# Shaping a nanobody interface against a RAMA domain protein

The starting design was a nanobody of 118 residues, modelled with all three complementarity-determining regions (CDRs) and part of its framework against a RAMA domain-containing protein from Chitinophagaceae. All structures and binding effects described here came from computation, and none was measured.

Target sequence: MSLSANTLKKTSITLKMLIDVGLLHAGQEIFCENPSIKGVINLDGSITVNVDGKDCHFEYLSGAARHIEKRSLNGWLYWHTSIEGEKFCIGSFRDQYLLNEKKPL

Starting nanobody: QVQLVETGGGLVQAGGSLRLSCATSGFTIRFSTAGWYRQAPGKERELVASIYRGGNTKYADSVKGRFTISRDNAKNTISLEMNSLKPDDTAVYYCNILSLREDEGDNWGQGTQVTVSS

Predicted complex (target, then binder):
């Protein structure tokens, strides 16, 4: 039985789903500023972030953000990527995934 | 500043074909995910086809194998090729484009009528 959903919750969207539809790719570089930290999105939707010269693995964007900022915050707004020299938060790509959201019948 | 114009609608007999086009201006669609929606009288607007920024496509089950969405980033156009048309495809068709750039935002055209007679 195939999954059928009229409404897709924002909190159920993963980086892997974004990779699967081609909005992001495995190896996509991500970053934050102040502090300046870089990372990449892995094929399974996890992320690897370089902190003080050491690669650290995180399942979620918010977990990586918490590790850096030492407080809870929205990882979708915290992490950015650059396309053709222009900066976009990762949450903007999630919004494009939700373009297929249908109104309830 | 941002404008979307749908064209290509009209009256066609069942089994026929139409090609819808969405011409955009005021932004660059390469940062965007786009879709075609349709609305029949008394019905809710429904997604027909979408094309993600990365190029992957999705289709409603009712049009799969008959409709093809495409984009031309150089011409800033999104197209919907509709084949094997059925009376149930009768609706106003709308183009929708969501850009990664916040100042371009989420945009809708005014729609183009497609009428399929039996």
């Amino acid at each position: 039985m195939s999954l059928s959903a009229n409404t897709l919750k924002k909190t159920s969207i993963t980086l892997k789903m974004l990779i699967d539809v081609g909005l992001l790719h495995a190896g996509q570089e991500i970053f934050c500023e102040n502090p300046s930290i870089k990372g990449v999105i892995n094929l399974d939707g996890s992320i690897t972030v370089n902190v003080d010269g050491k690669d650290c693995h995180f399942e979620y964007l918010s977990g990586a953000a918490r590790h850096i900022e030492k407080r809870s915050l929205n990882g979708w707004l915290y992490w950015h990527t650059s396309i053709e020299g222009e900066k976009f938060c990762i949450g903007s790509f999630r919004d494009q995934y939700l373009l297929n959201e249908k109104k309830p019948l | 500043q941002v404008q979307l114009v749908e064209t290509g609608g009209g009256l066609v007999q069942a089994g026929g074909s139409l090609r819808l086009s969405c011409a955009t201006s005021g932004f660059t669609i390469r940062f965007s995910t786009a879709g075609w929606y349709r609305q029949a009288p008394g019905k809710e607007r429904e997604l027909v086809a979408s094309i993600y920024r990365g190029g992957n496509t999705k289709y409603a089950d009712s049009v799969k194998g008959r409709f093809t969405i495409s984009r031309d980033n150089a011409k800033n156009t999104i197209s919907l090729e509709m084949n094997s048309l059925k009376p149930d495809d009768t609706a106003v068709y709308y183009c929708n484009i969501l850009s990664l750039r916040e100042d371009e935002g989420d945009n809708w055209g005014q729609g183009t009528q497609v009428t399929v007679s039996s």

Residues are numbered sequentially along each chain, without an antibody numbering scheme. The binder's CDR2 lay against the target's Asp20 to Leu23, where a helix turns into a loop. CDR1 and CDR3 covered the target's helix around Gln96 and the nearby Ile83 and Phe88. The binder's Phe31 and Leu100 supplied hydrophobic contact there, while its Arg30 and Arg101 formed salt bridges with the target's Glu84 and Glu86, respectively.

Each candidate was made from the best design so far and compared with it.

## The CDR contacts around the target's Leu23 and Gln96

N56G + S99G was predicted to be strongly deleterious. The binder's Asn56 had touched the target's Val21 and hydrogen-bonded to the backbone of Asp20 and Val21, whereas Ser99 only grazed the target's Gln96. The candidate could not be placed reliably. Two glycines may have loosened the loops, besides removing the asparagine's amide.

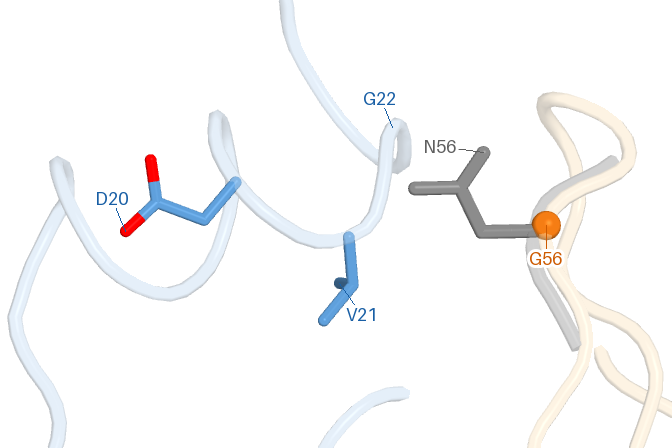
N56G overlaid on the earlier pose near the target's Asp20, Val21 and Gly22, with the old side chain gray, the new residue orange and target residues blue. Only one of the repeated predictions is pictured each time, with dashes for its possible hydrogen bonds; the description keeps to bonds found in a majority of the models.

G54K + L98S gave a large predicted loss. The binder's Gly54 had hardly reached the target's Gly22, but its Leu98 had rested against Asp95, Gln96 and Leu99 of the target helix, with a backbone hydrogen bond to Gln96. No dependable complex emerged. Serine offers little nonpolar surface, although the new lysine could also have interfered.

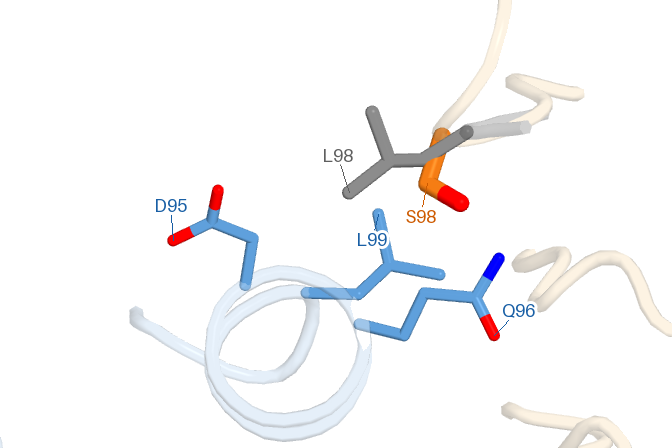
L98S overlaid on the earlier pose, with the target's Asp95, Gln96 and Leu99.

Y52S + R53Y made a much poorer predicted binder. The binder's Tyr52 had lain against the target's Val21, Leu23 and Tyr97, and Arg53 had hydrogen-bonded to the Leu23 backbone. With the ring and the arginine both replaced, the binding position became uncertain.

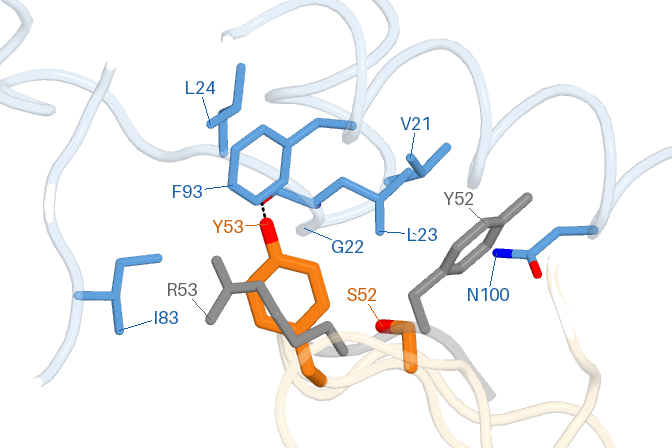
Y52S + R53Y, with target residues including Val21, Leu23 and Phe93.

F31N + L98D was expected to reduce affinity sharply. The binder's Phe31 had covered the target's Ile83 and Phe88, so both mutations put polar groups into hydrophobic contacts. No trustworthy pose resulted. The new aspartate might also have been repelled by the target's Asp95.

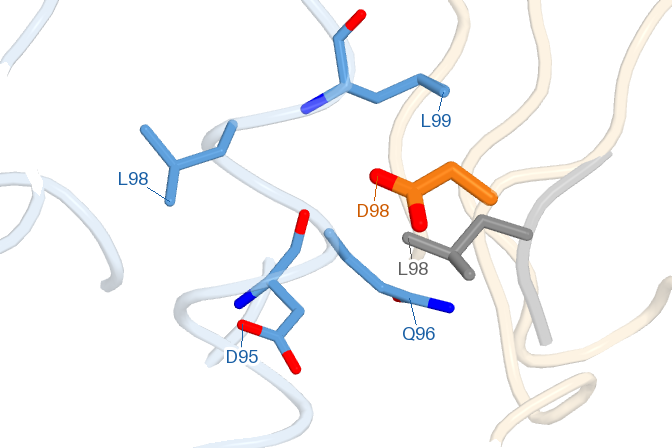
L98D overlaid on the earlier pose, with the target's Asp95, Gln96, Leu98 and Leu99.

For A34V + Y52F, the prediction was a large loss. The binder's Ala34 had only brushed the target's Leu99, and phenylalanine preserved the ring at position 52, yet the complex could not be modelled with confidence. The earlier contacts did not explain this, and neither the missing hydroxyl nor the bulkier valine was tested alone.

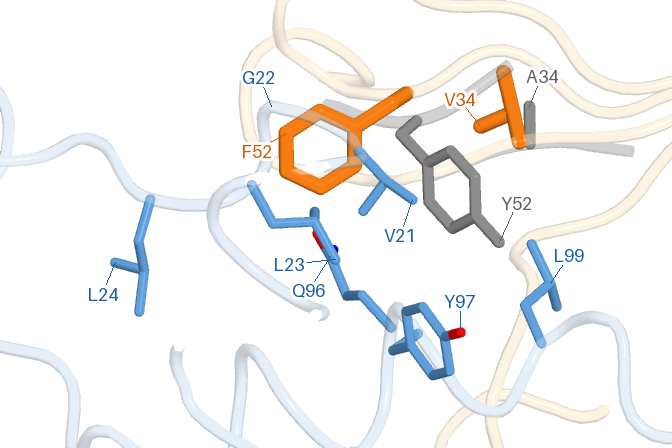
A34V + Y52F overlaid on the earlier pose, with target residues including Val21, Leu23, Tyr97 and Leu99.

R53V alone was predicted to be highly deleterious and left no reliable pose. Valine is short and has no side-chain hydrogen-bond donor, so it presumably could not replace the arginine's link to the backbone of the target's Leu23.

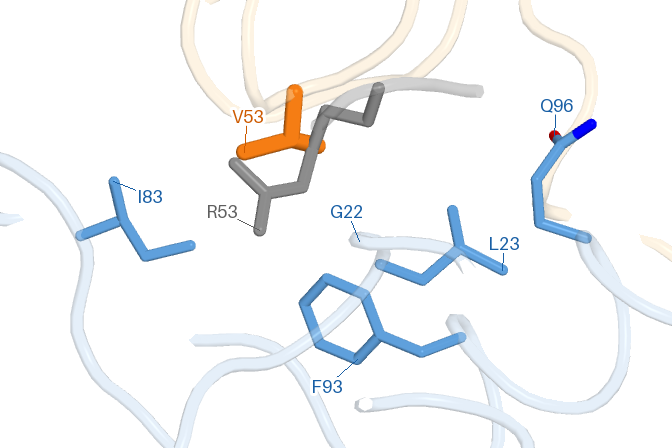
R53V, with target residues including Leu23, Ile83 and Phe93.

R53K + L98F was also a far poorer predicted binder, with no settled position on the target. Lysine kept the charge but lacked arginine's flat, multi-donor tip for the bond to the target's Leu23. Phenylalanine kept position 98 hydrophobic but may have crowded the target helix. Either could have been responsible.

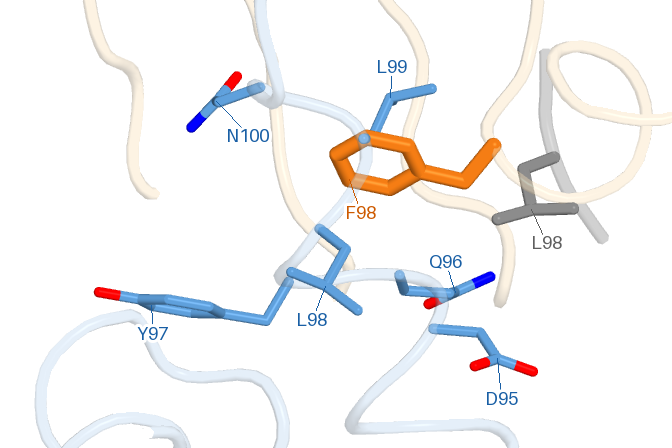
L98F overlaid on the earlier pose, with the target's Asp95 to Asn100.

Y52H + S99R brought a steep predicted loss, and the pose was again uncertain. Histidine offered a smaller, more polar ring to the target's Val21 and Leu23. Arginine added bulk and charge where serine had scarcely met the target's Gln96.

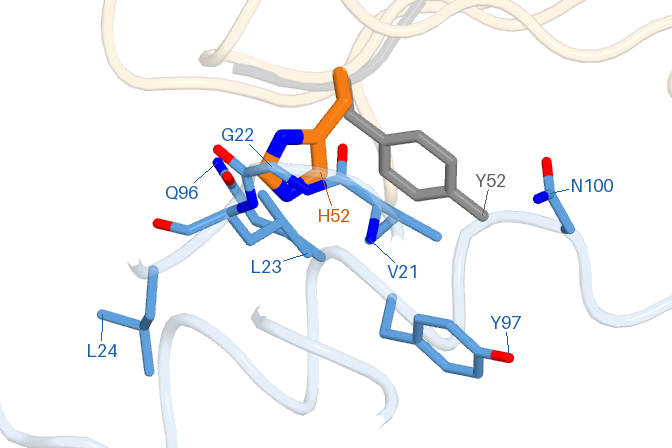
Y52H + S99R, showing His52 overlaid on the earlier pose near the target's Val21, Leu23 and Tyr97.

R53Y on its own was expected to reduce affinity greatly and gave no credible complex. It was therefore sufficient for a loss even with Tyr52 intact. Together with the valine result, this suggested that the contact with the target's Leu23 called for arginine's reach and bonding geometry, which a large ring could not supply.

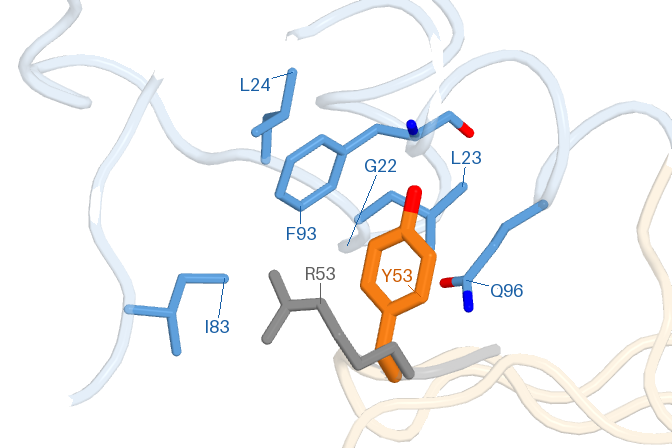
R53Y overlaid on the earlier pose, with target residues including Leu23, Ile83 and Phe93.

## The edges of the site and the target's C-terminal segment

K58R + R101S was predicted to be severely deleterious. The binder's Lys58 had made only glancing contact with the target's Asn100, while Arg101 had lain against Phe88 and paired with Glu86 on the target. The candidate had no reliable placement. Losing that salt bridge was a plausible cause, though it was not isolated. The starting design remained the best so far.

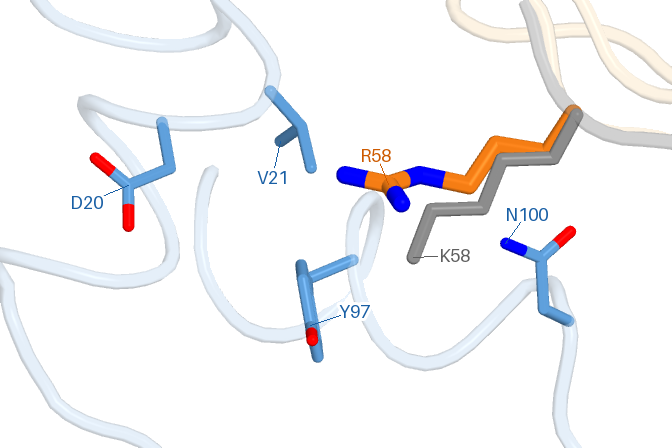
K58R overlaid on the earlier pose, with the target's Asp20, Val21, Tyr97 and Asn100.

G54L + N56L was predicted to be beneficial and became the best design so far. Where glycine had offered almost nothing, Leu54 spread across the target's Gly22, Leu23, Leu24 and His25 and formed a main-chain hydrogen bond with Gly22. Leu56 still touched the target's Val21 but lost the asparagine's hydrogen bonds.

Elsewhere, the binder's Tyr37 traded its bond to the target's Leu99 for contact with Lys103, and the binder's Phe31 lost its backbone bond to Gln96. The broader coverage of the target loop may have outweighed these losses.

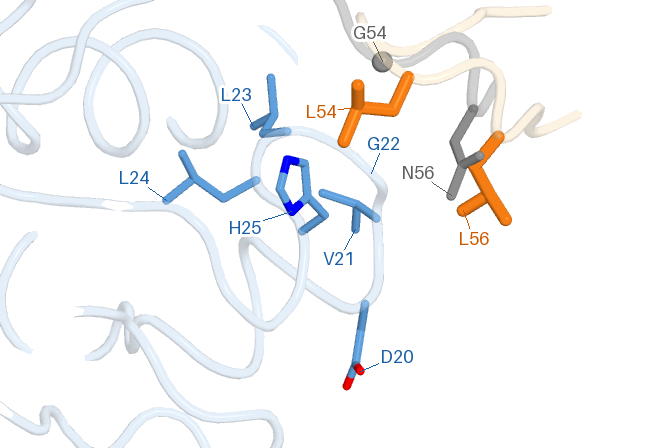
G54L + N56L, with the target's Asp20 to His25.

Adding S50R produced a large predicted gain, and it was carried forward. The binder's Ser50, initially bonded to the target's Asn100, had by this stage no consistent contact. Arg50 lay against Asn100, hydrogen-bonded to its backbone and formed a salt bridge with the target's Glu101. A long, positive side chain apparently suited this acidic helix end, even though the binder's Lys58 lost its own bridge to Glu101 and two hydrogen bonds elsewhere disappeared.

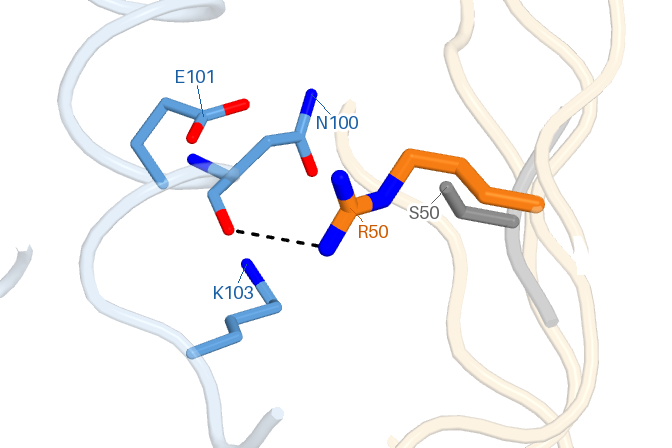
S50R, with the target's Asn100, Glu101 and Lys103.

## The target's Gly22 loop and Gln96 helix

The reversion L54G was expected to reduce affinity drastically. It removed the side chain that had covered the target's Gly22 to His25, and no dependable pose remained. This single mutation showed that the prediction now relied on Leu54, although the starting design had tolerated glycine alongside Asn56.

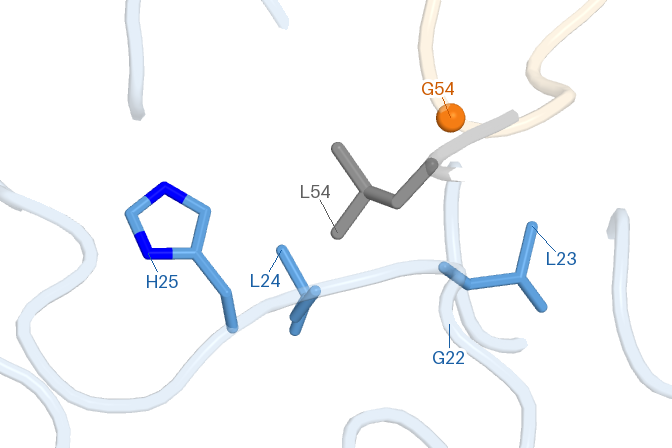
L54G, with the target's Gly22, Leu23, Leu24 and His25.

L54Y + S99N made a much poorer predicted binder whose placement was uncertain. A rigid aromatic ring may have fitted the target's Gly22 loop less well than leucine did. However, the binder's Ser99, beside the target's Gln96, had changed too.

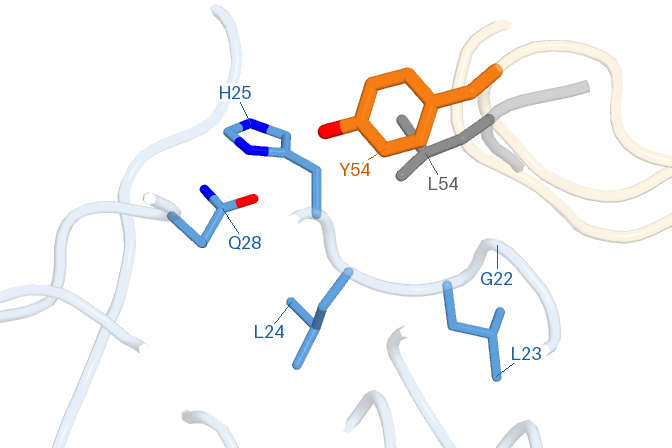
L54Y overlaid on the earlier pose, with the target's Gly22 to His25 and Gln28.

R50S + L98N was predicted to be deleterious, though it kept a defined pose. Serine gave up the arginine's contacts with the target's Asn100 and Glu101, while the binder's Lys58 regained its bridge to Glu101. Asn98 retained the backbone bond to the target's Gln96 and added hydrogen bonds to Gln96 and Asn100. Given the earlier effect of S50R, removing the arginine probably contributed to the loss, and the candidate was set aside.

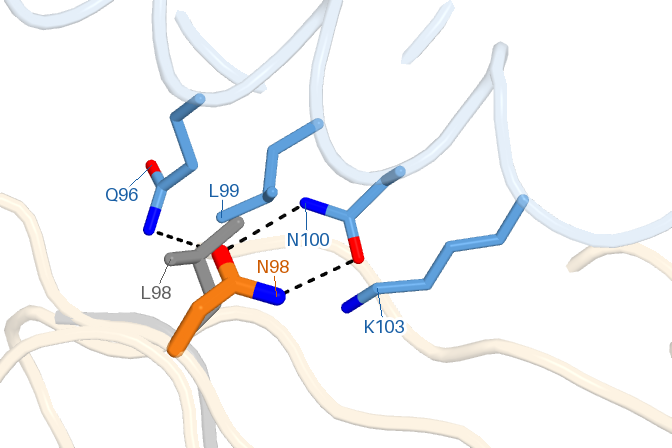
L98N, with the target's Gln96, Leu99, Asn100 and Lys103.

L56N + L98V was expected to enhance affinity and became the best design so far. The restored Asn56 touched the target's Val21 and Gly22 just as leucine had. Val98 kept the backbone bond to the target's Gln96 and the contacts with Gln96 and Leu99, and also met Asn100.

The binder's Leu47 gained a main-chain hydrogen bond with the target's Pro104, and its Lys58 paired with Glu101, while its Tyr37 lost contact with Pro104. A compact hydrophobic residue may have let the helix sit more snugly, but the two mutations were not separated.

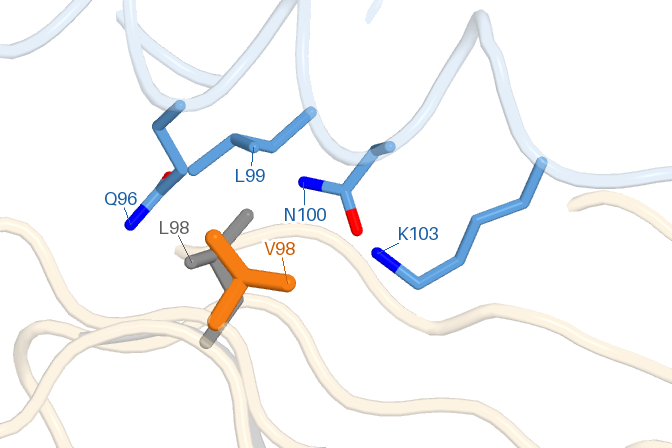
L98V, with the target's Gln96, Leu99, Asn100 and Lys103.

L54F + D106F gave a large predicted loss and was not retained. Phe54 covered the same target loop residues as leucine but lacked the main-chain bond to Gly22. The binder's Asp106 had formed a salt bridge with the target's Lys103, whereas Phe106 only skimmed the target's Leu99. The binder's Thr33 and Leu47 also lost their bonds to the target's Gln96 and Pro104. New contacts elsewhere apparently did not compensate.

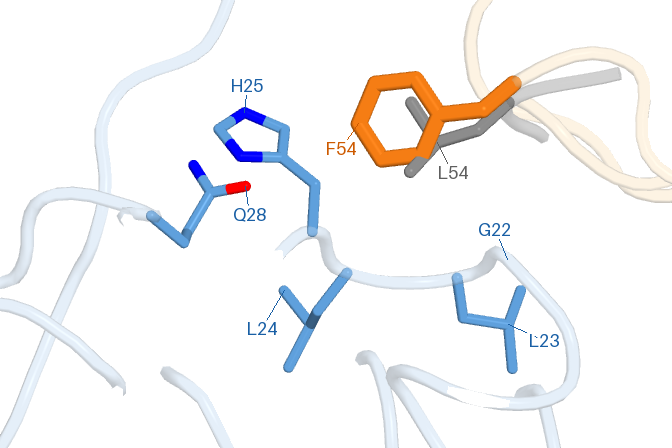
L54F, with the target's Gly22 to His25 and Gln28.

## The interface as a whole

The best design overall came from the L56N + L98V candidate and differed from the start by S50R + G54L + L98V. It was a far better predicted binder than the starting nanobody, with a confidently modelled interface.

Final nanobody: QVQLVETGGGLVQAGGSLRLSCATSGFTIRFSTAGWYRQAPGKERELVARIYRLGNTKYADSVKGRFTISRDNAKNTISLEMNSLKPDDTAVYYCNIVSLREDEGDNWGQGTQVTVSS

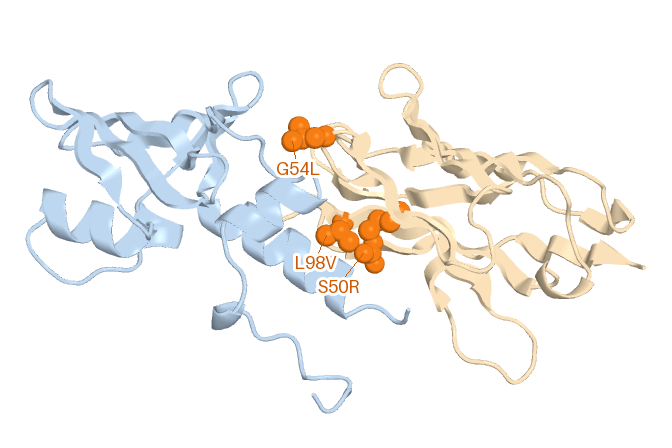
The final complex, with the target pale blue, the binder pale orange and side chains that differ from the start as orange spheres.

The predictions favored three CDR2 residues most clearly, each supported by single mutations: Arg50 to reach the target's Asn100 and Glu101, Arg53 to bond to its Leu23 backbone, and Leu54 to cover its Gly22 to His25 loop. Position 56 accepted either asparagine or leucine.

With less direct support, they favored tyrosine at binder position 52 and a compact aliphatic residue at 98, against the target's Gln96 and Leu99. The binder's Phe31 and Leu100 provided hydrophobic cover around the target's Phe88, and its Thr33 hydrogen-bonded to Gln96. Complementary charges ringed the site, with binder Arg30, Lys58, Arg101 and Asp106 facing target Glu84, Glu101, Glu86 and Lys103, respectively.

The predictions argued most firmly against replacing Arg53 or returning Leu54 to glycine. Aromatic rings at 54, polar or bulky residues at 98, replacements for Phe31, Tyr52 or Ser99, and removal of the salt bridges at 101 and 106 were also disfavored, although these were seen only in paired mutations.